# Shaping a helical minibinder against an alphaproteobacterial toxin

The target is a toxin from Alphaproteobacteria, possibly a single domain of it.

Target sequence: MPASNLTAYRLTPAAQCDLEDIWLYTAQTWSMAQADRYTDIIEDTFDRLLFMPEMARERPEFDPPVRIHPSSRHLIIYRVEQDQLIILRVLGAGQDWQTILRAADQ

Starting binder sequence: SEEEREERLQRVLQEEGKVVLRAKRERRKALREGKGSEEAKREAREIGEREAAAVEELLKQLQ

Backbone model:
């Protein structure tokens, strides 16, 4: 089994803001119930990544390298550091996520 | 104005989202750690229901 001994994940401040933005957009567009359901799906994916964090390859075109795994209409950008799963961003699959990840300015 | 009301509504929803997301993450953490998952779910649900009710009341006042 390729699973590591990871027991917890952590979201960076940027990833936390990404989730909050997703929840808000979904709540405003459809409903709070839909926002809850959609973000549950994303967090279910976080739990699966804990189990098998090397499922997605490292992408060396980014510095530091990141791993990218899809969840519904979003991409989860993450790394494994010091036996911890770190969720860096949660970006829309239709967004220009490549430019966002490469931007040095914020 | 209508713009000011919409901005206040957006801020209220934004705060509700933060609360819901935090409660859900704490519930998931408790489940992974084998804590009393039913109690954690109940607490998170109660918090979310209280906040949703507050948001609905505020929406009525802003209309």
């Amino acid at each position: 089994m390729p699973a590591s001994n990871l027991t917890a994940y952590r979201l960076t401040p940027a990833a936390q803001c990404d989730l909050e933005d997703i929840w808000l957009y979904t709540a405003q567009t459809w409903s709070m119930a839909q926002a809850d359901r959609y973000t549950d799906i994303i967090e279910d994916t976080f739990d699966r990544l804990l189990f098998m964090p090397e499922m997605a390859r490292e992408r060396p075109e980014f510095d530091p390298p990141v791993r990218i795994h899809p969840s519904s209409r979003h991409l989860i950008i993450y790394r494994v550091e010091q036996d911890q799963l770190i969720i860096l961003r949660v970006l829309g699959a239709g967004q220009d996520w490549q430019t966002i990840l490469r931007a040095a300015d914020q | 104005s209508e713009e000011e009301r919409e901005e206040r509504l957006q801020r209220v929803l934004q705060e509700e989202g933060k609360v819901v997301l935090r409660a859900k993450r704490e519930r998931r953490k408790a489940l992974r750690e084998g804590k009393g998952s039913e109690e954690a779910k109940r607490e998170a649900r109660e918090i979310g229901e209280r906040e949703a009710a507050a948001v609905e009341e505020l929406l009525k006042q802003l209309q």

All structures and binding effects described here, however plausible, were computed and not measured.

## The middle of the binder's first helix

The first trial changed binder Lys18 to Gly, which was predicted to impair engagement with the target. The lysine had rested against target Glu20, and the variant could not be placed on the target with any certainty. Glycine has no side chain to offer and tends to destabilize helices, so either effect may have contributed. The starting design remained the reference, the best design so far against which each mutation was judged.

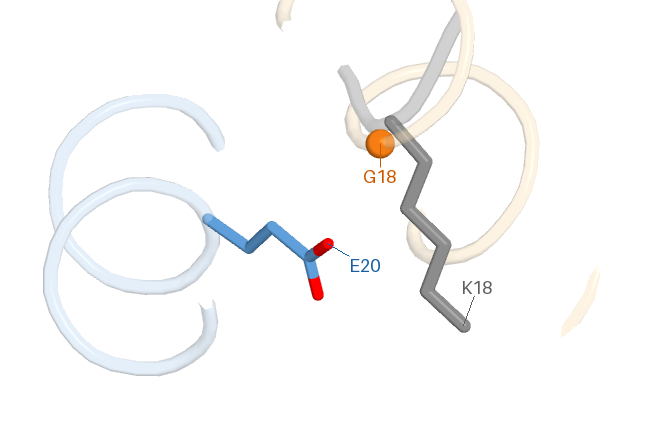
Binder Lys18 to Gly near target Glu20, with the old side chain in gray, the new one in orange and target residues in blue. Dashes in these pictures mark polar contacts in a single prediction; some don't hold up in repeat predictions, and the text doesn't count them.

With binder Glu15 changed to Lys, the variant was probably about as good a binder as the reference. Neither residue made lasting contact with the target, which may be why a full charge reversal mattered so little, although the binder's position shifted. The mutation was not kept.

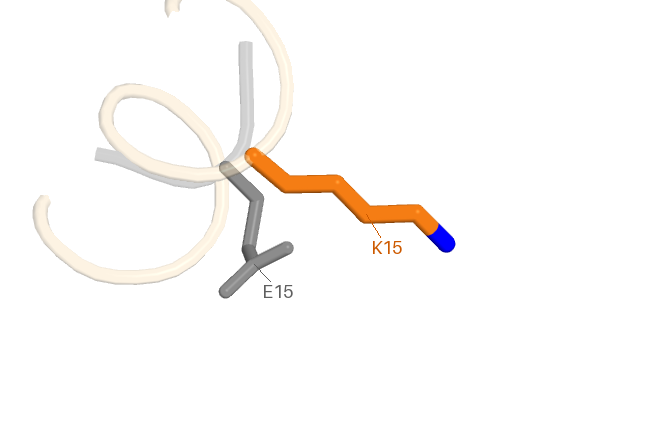
Binder Glu15 to Lys, with no target residue close enough to be drawn.

The variant with binder Lys24 changed to Tyr was expected to associate less readily than the reference. The lysine had formed a salt bridge with target Asp40 and hydrogen bonds to Thr39 and the backbone of Asp36. Tyrosine, rigid and uncharged, cannot make that salt bridge, a likely reason why no reliable complex emerged.

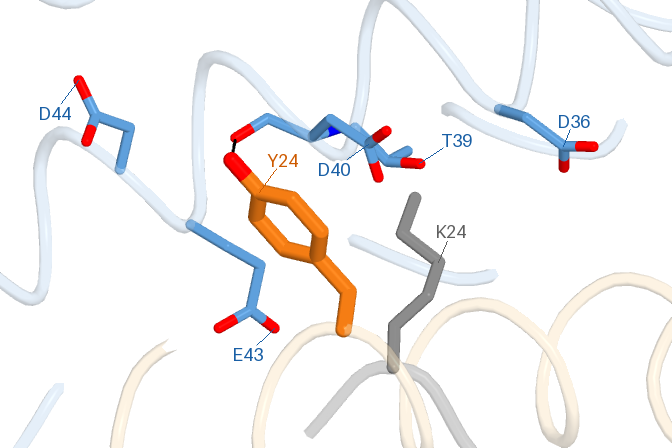
Binder Lys24 to Tyr, with target Asp36, Thr39, Asp40, Glu43 and Asp44.

Mutating binder Leu13 to Lys was predicted to reduce affinity. The leucine had nestled against target Leu24 and Met32, whereas the lysine variant had no dependable binding mode. A charged group gives up favorable contact with water when it lies against such nonpolar side chains, and that cost probably went unrepaid.

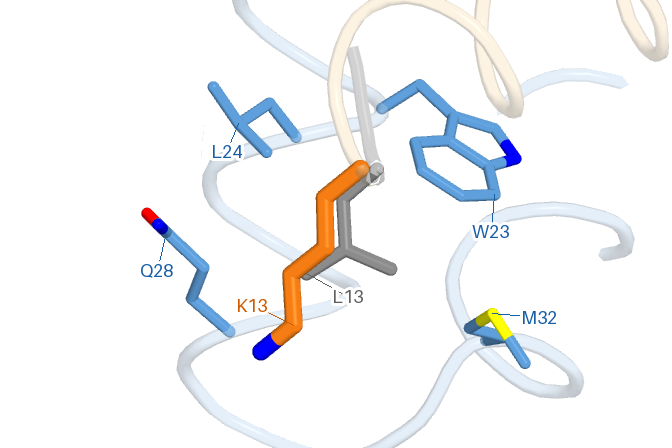
Binder Leu13 to Lys, with target Trp23, Leu24, Gln28 and Met32.

Changing binder Gly17 to Met was likely to impair engagement. The glycine had just grazed target Trp23, and with methionine the arrangement of the two proteins became uncertain. A glycine facing a large ring can let a helix approach closely, so the added side chain may simply have lacked room.

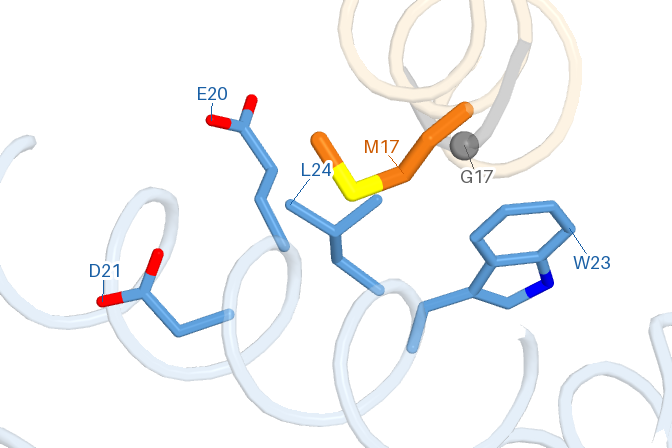
Binder Gly17 to Met, with target Glu20, Asp21, Trp23 and Leu24.

## The target's acidic patch

Versus the reference, the variant with binder Lys24 changed to Arg was probably the stronger binder. Arginine preserved the lysine's hydrogen bonds to target Thr39 and the Asp36 backbone, along with the salt bridge to Asp40. It added a salt bridge to Glu43 and lay against both Thr39 and Glu43. The binder also shifted, bringing Val55 against target Met32. Arginine's broad guanidinium group can engage several acceptors at once, which plausibly suited this cluster of acids. This variant became the reference.

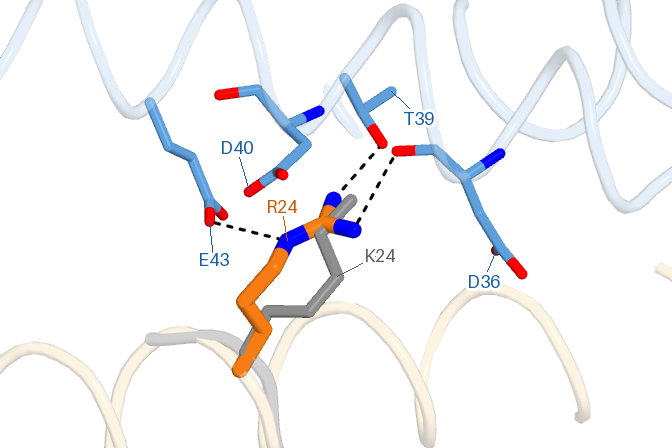
Binder Lys24 to Arg, with target Asp36, Thr39, Asp40 and Glu43.

With binder Arg24 then changed to Ala, the two proteins were predicted to associate less readily. The arginine's hydrogen bonds and salt bridges vanished, leaving only a faint contact with target Asp40. As the binder moved, its Arg25 took over from its Arg28 in pairing with target Glu43, and Val55 left target Met32. A neighboring arginine apparently could not make up for the lost network.

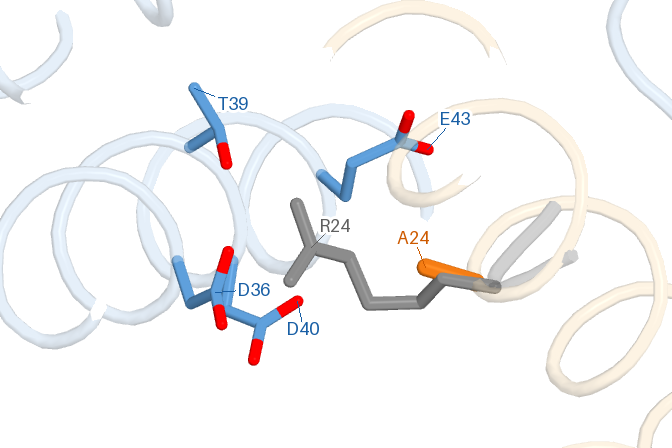
Binder Arg24 to Ala, with target Asp36, Thr39, Asp40 and Glu43.

## The face around target Trp23 and Thr39

Mutating binder Leu13 to Phe was predicted to reduce affinity sharply. In the current reference, the leucine sat against target Trp23 and Met32, but the phenylalanine variant yielded no trustworthy complex. Both residues are hydrophobic, so the flat, bulky ring was probably the wrong shape for this site.

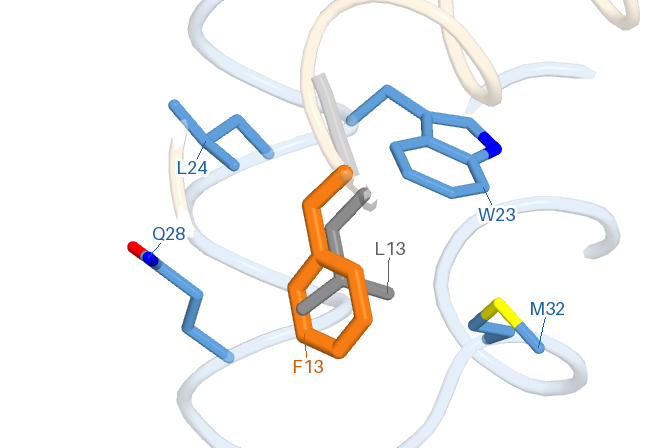
Binder Leu13 to Phe, with target Trp23, Leu24, Gln28 and Met32.

Changing binder Leu21 to Val was likely to impair engagement severely. The leucine had spanned target Leu19, Glu20 and Thr39, and with valine the binder's placement was unclear. Valine is shorter and branches next to the backbone, so it may have fallen short of these partners while also suiting the helix less well.

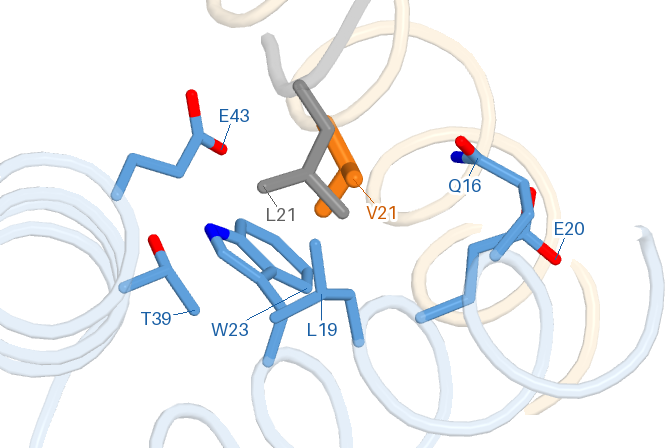
Binder Leu21 to Val, with target Gln16, Leu19, Glu20, Trp23, Thr39 and Glu43.

The variant with binder Leu13 changed to Trp was probably a far weaker binder than the reference. No well-defined interface replaced the leucine's contacts with target Trp23 and Met32. Taken with lysine and phenylalanine, this suggested that position 13 needed a side chain both nonpolar and modest in size.

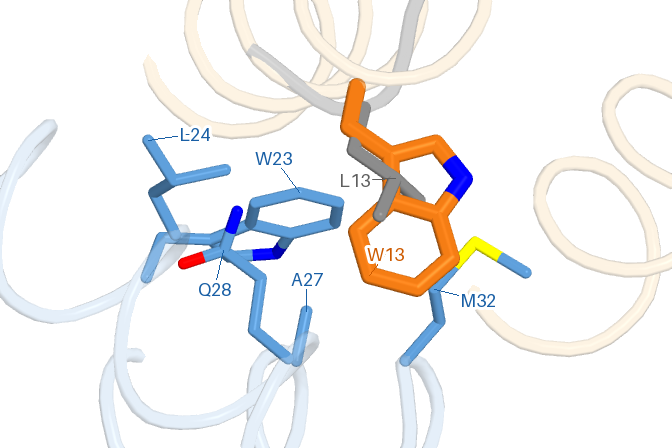
Binder Leu13 to Trp, with target Trp23, Leu24, Ala27, Gln28 and Met32.

With binder Leu21 changed to Lys, association was expected to be much less favorable, and the complex could not be modelled reliably. A positive charge might seem a good match for target Glu20. However, the leucine had also covered Leu19 and Thr39, and a slender, charged side chain was presumably a poor substitute there.

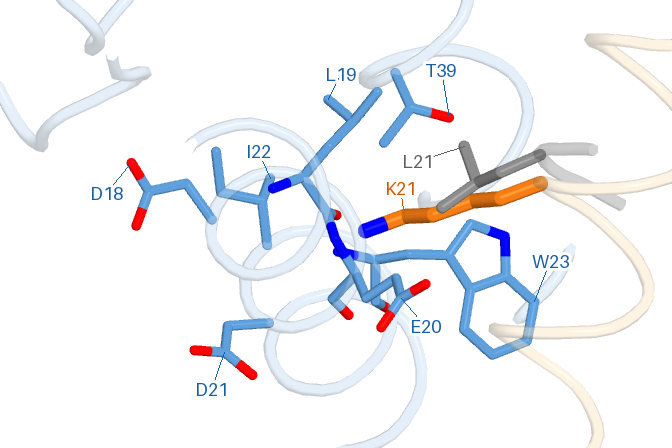
Binder Leu21 to Lys, overlaid on the reference's pose, with target residues Asp18 through Trp23 and Thr39.

Mutating binder Arg24 to Ile was predicted to lower affinity greatly. Isoleucine can form neither the arginine's salt bridges to target Asp40 and Glu43 nor its hydrogen bonds, and the variant found no convincing position on the target. As with tyrosine and alanine, the missing positive charge was a likely cause, perhaps aggravated by putting a branched, greasy group among acids.

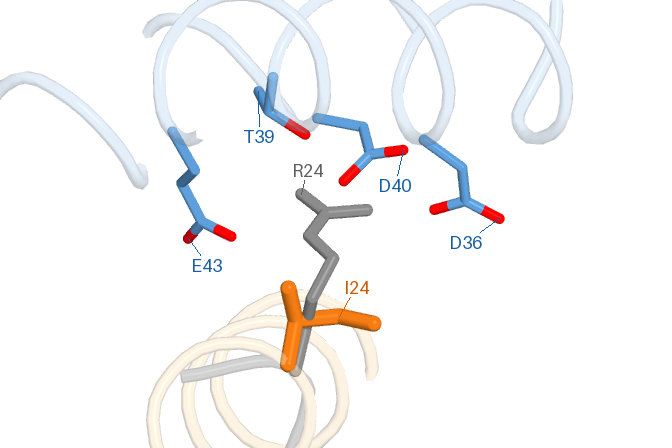
Binder Arg24 to Ile, overlaid on the reference's pose, with target Asp36, Thr39, Asp40 and Glu43.

Changing binder Leu21 to Arg was likely to weaken engagement markedly. The leucine's fit against target Leu19, Glu20 and Thr39 gave way to an uncertain binding mode. The residue favored at position 24 thus fared badly one helical turn away. The three substitutions at position 21 together pointed to a need for leucine's particular reach and nonpolar tip.

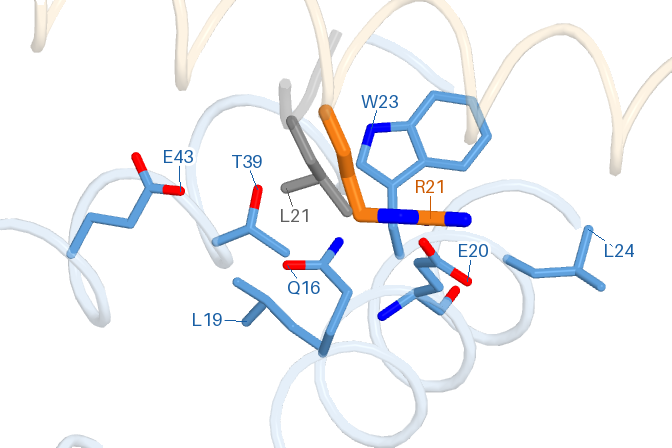
Binder Leu21 to Arg, overlaid on the reference's pose, with target Gln16, Leu19, Glu20, Trp23, Leu24, Thr39 and Glu43.

Versus the reference, the variant with binder Lys18 changed to Phe was probably the weaker binder. The lysine had leaned on target Glu20, while phenylalanine left the complex poorly defined. Since neither glycine nor a large ring could stand in, a flexible, positive side chain may have suited this acidic neighbor, even without a steady salt bridge.

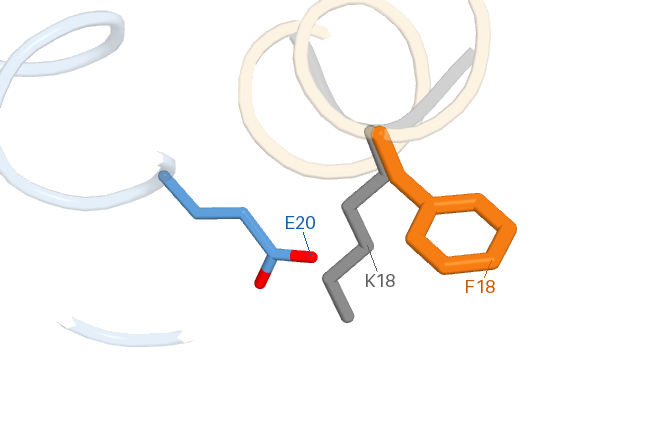
Binder Lys18 to Phe, with target Glu20.

## The rim near target Leu24 and Met32

The variant with binder Gln10 changed to Val was predicted to associate more readily than the reference. Both side chains only brushed target Leu24 and Gln28, and binder Val55 lost its contact with target Met32. A small nonpolar residue may sit more comfortably beside Leu24, but the contacts did not explain the gain. This variant, carrying Val10 and Arg24, became the reference.

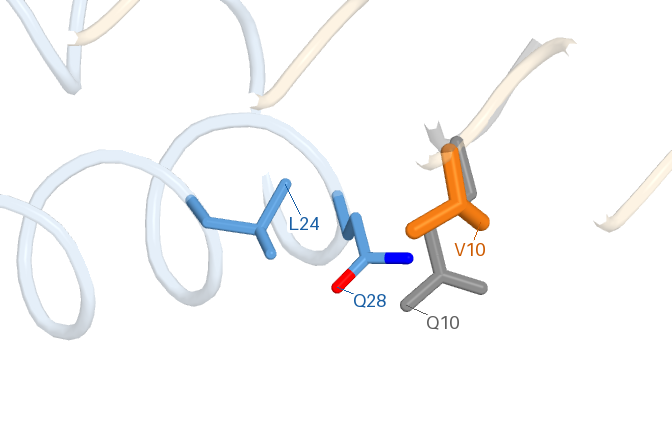
Binder Gln10 to Val, with target Leu24 and Gln28.

Mutating binder Glu16 to Leu was predicted to enhance affinity greatly. The glutamate had pressed against target Trp23 and Met32, and the leucine actually touched them more lightly. Farther along the helix, binder Arg24 gained a salt bridge to target Asp36 and a hydrogen bond to the Thr39 backbone. The benefit may therefore have come from removing a negative charge from a nonpolar patch on an acidic target, together with better seating of the arginine. Leu16 joined Val10 and Arg24 in the reference.

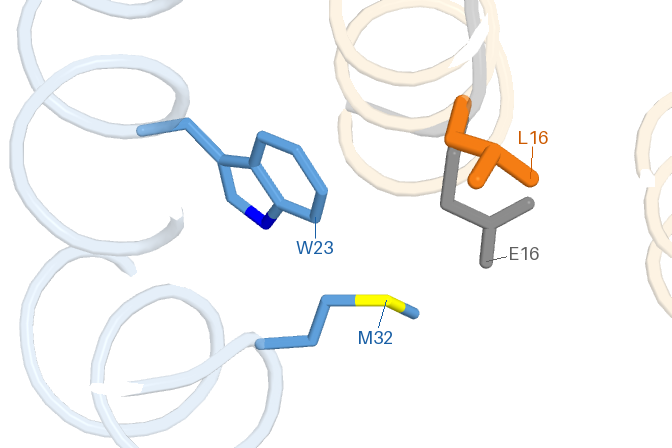
Binder Glu16 to Leu, with target Trp23 and Met32.

## Acidic contacts and outlying positions

Changing binder Arg28 to Glu was likely to impair engagement severely. The arginine had formed salt bridges with target Asp40, Glu43, Asp44 and Asp47, plus a hydrogen bond to the Asp40 backbone. Glutamate put a negative charge close to those same acids, presumably turning attraction into repulsion. Binder Arg24 also lost its salt bridge to target Asp36, and closer contact between binder Leu16 and target Trp23 did not compensate.

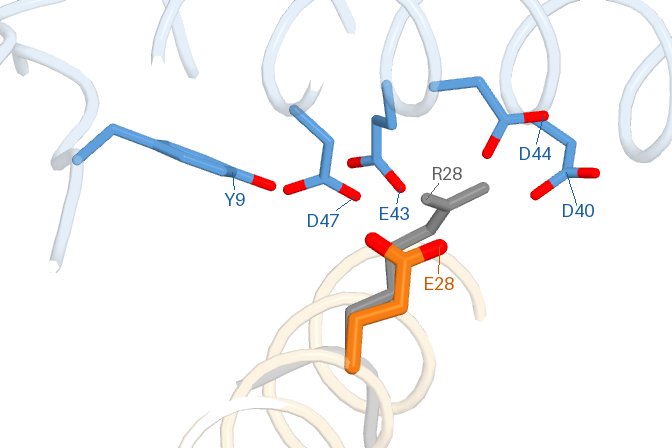
Binder Arg28 to Glu, with target Tyr9, Asp40, Glu43, Asp44 and Asp47.

With binder Gln14 changed to Lys, the variant probably bound about as well as the reference. Both residues rested against target Leu24, perhaps because either can supply a short hydrocarbon stretch while leaving its polar tip in water. Binder Arg24 lost its hydrogen bond to the target Thr39 backbone, with little apparent cost. Gln14 was retained.

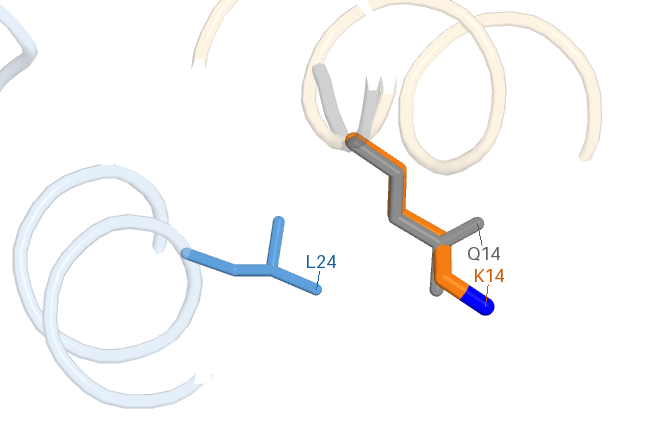
Binder Gln14 to Lys, with target Leu24.

The variant with binder Lys60 changed to Ala was expected to associate about as readily as the reference. This position lay on the second helix, where neither residue had persistent contact with the target. Binder Leu16 settled more closely against target Trp23, but the outcome was essentially unchanged and the mutation was not kept.

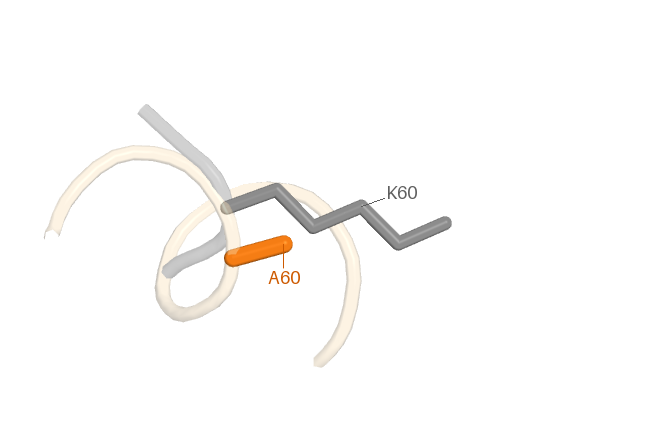
Binder Lys60 to Ala, with no target residue close enough to be drawn.

## What this target wants from a binder

The best design combined Gln10 to Val, Glu16 to Leu and Lys24 to Arg. It was predicted to bind far better than the starting design, and its interface was modelled with confidence.

Final binder sequence: SEEEREERLVRVLQELGKVVLRARRERRKALREGKGSEEAKREAREIGEREAAAVEELLKQLQ

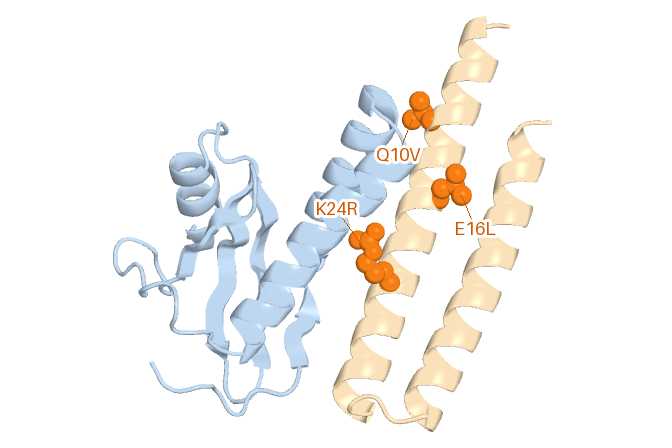
The final complex, with the target in pale blue, the binder in pale orange and the side chains that differ from the start as orange spheres.

The predictions favored a single helix that met a nonpolar patch with one stretch and an acidic patch with the next. On the nonpolar side, binder Leu13 lay against target Trp23, Leu24 and Met32, while binder Leu21 covered target Leu19, Glu20, Trp23 and Thr39. Leucine was preferred to every alternative tried at both positions. Nearby, the predictions favored glycine over methionine at binder position 17 and lysine at 18, beside target Glu20. At the rim, they favored nonpolar Val10 and Leu16, although neither made extensive contact.

On the acidic side, the predictions favored long, positive side chains. Binder Arg24 reached target Asp36, Thr39, Asp40 and Glu43, and binder Arg28 engaged target Asp40, Glu43, Asp44 and Asp47. Binder Arg25, against target Leu11 and Gln16, and Arg32, against target Asp47 and Leu50, extended the interface, but their importance was not tested. Binder positions 14, 15 and 60 each tolerated the one substitution tried.

The changes to avoid, by these predictions, were aromatic rings or lysine at binder position 13, a shorter or positively charged side chain at 21, glycine or phenylalanine at 18, an uncharged residue at 24 and a negative charge at 28.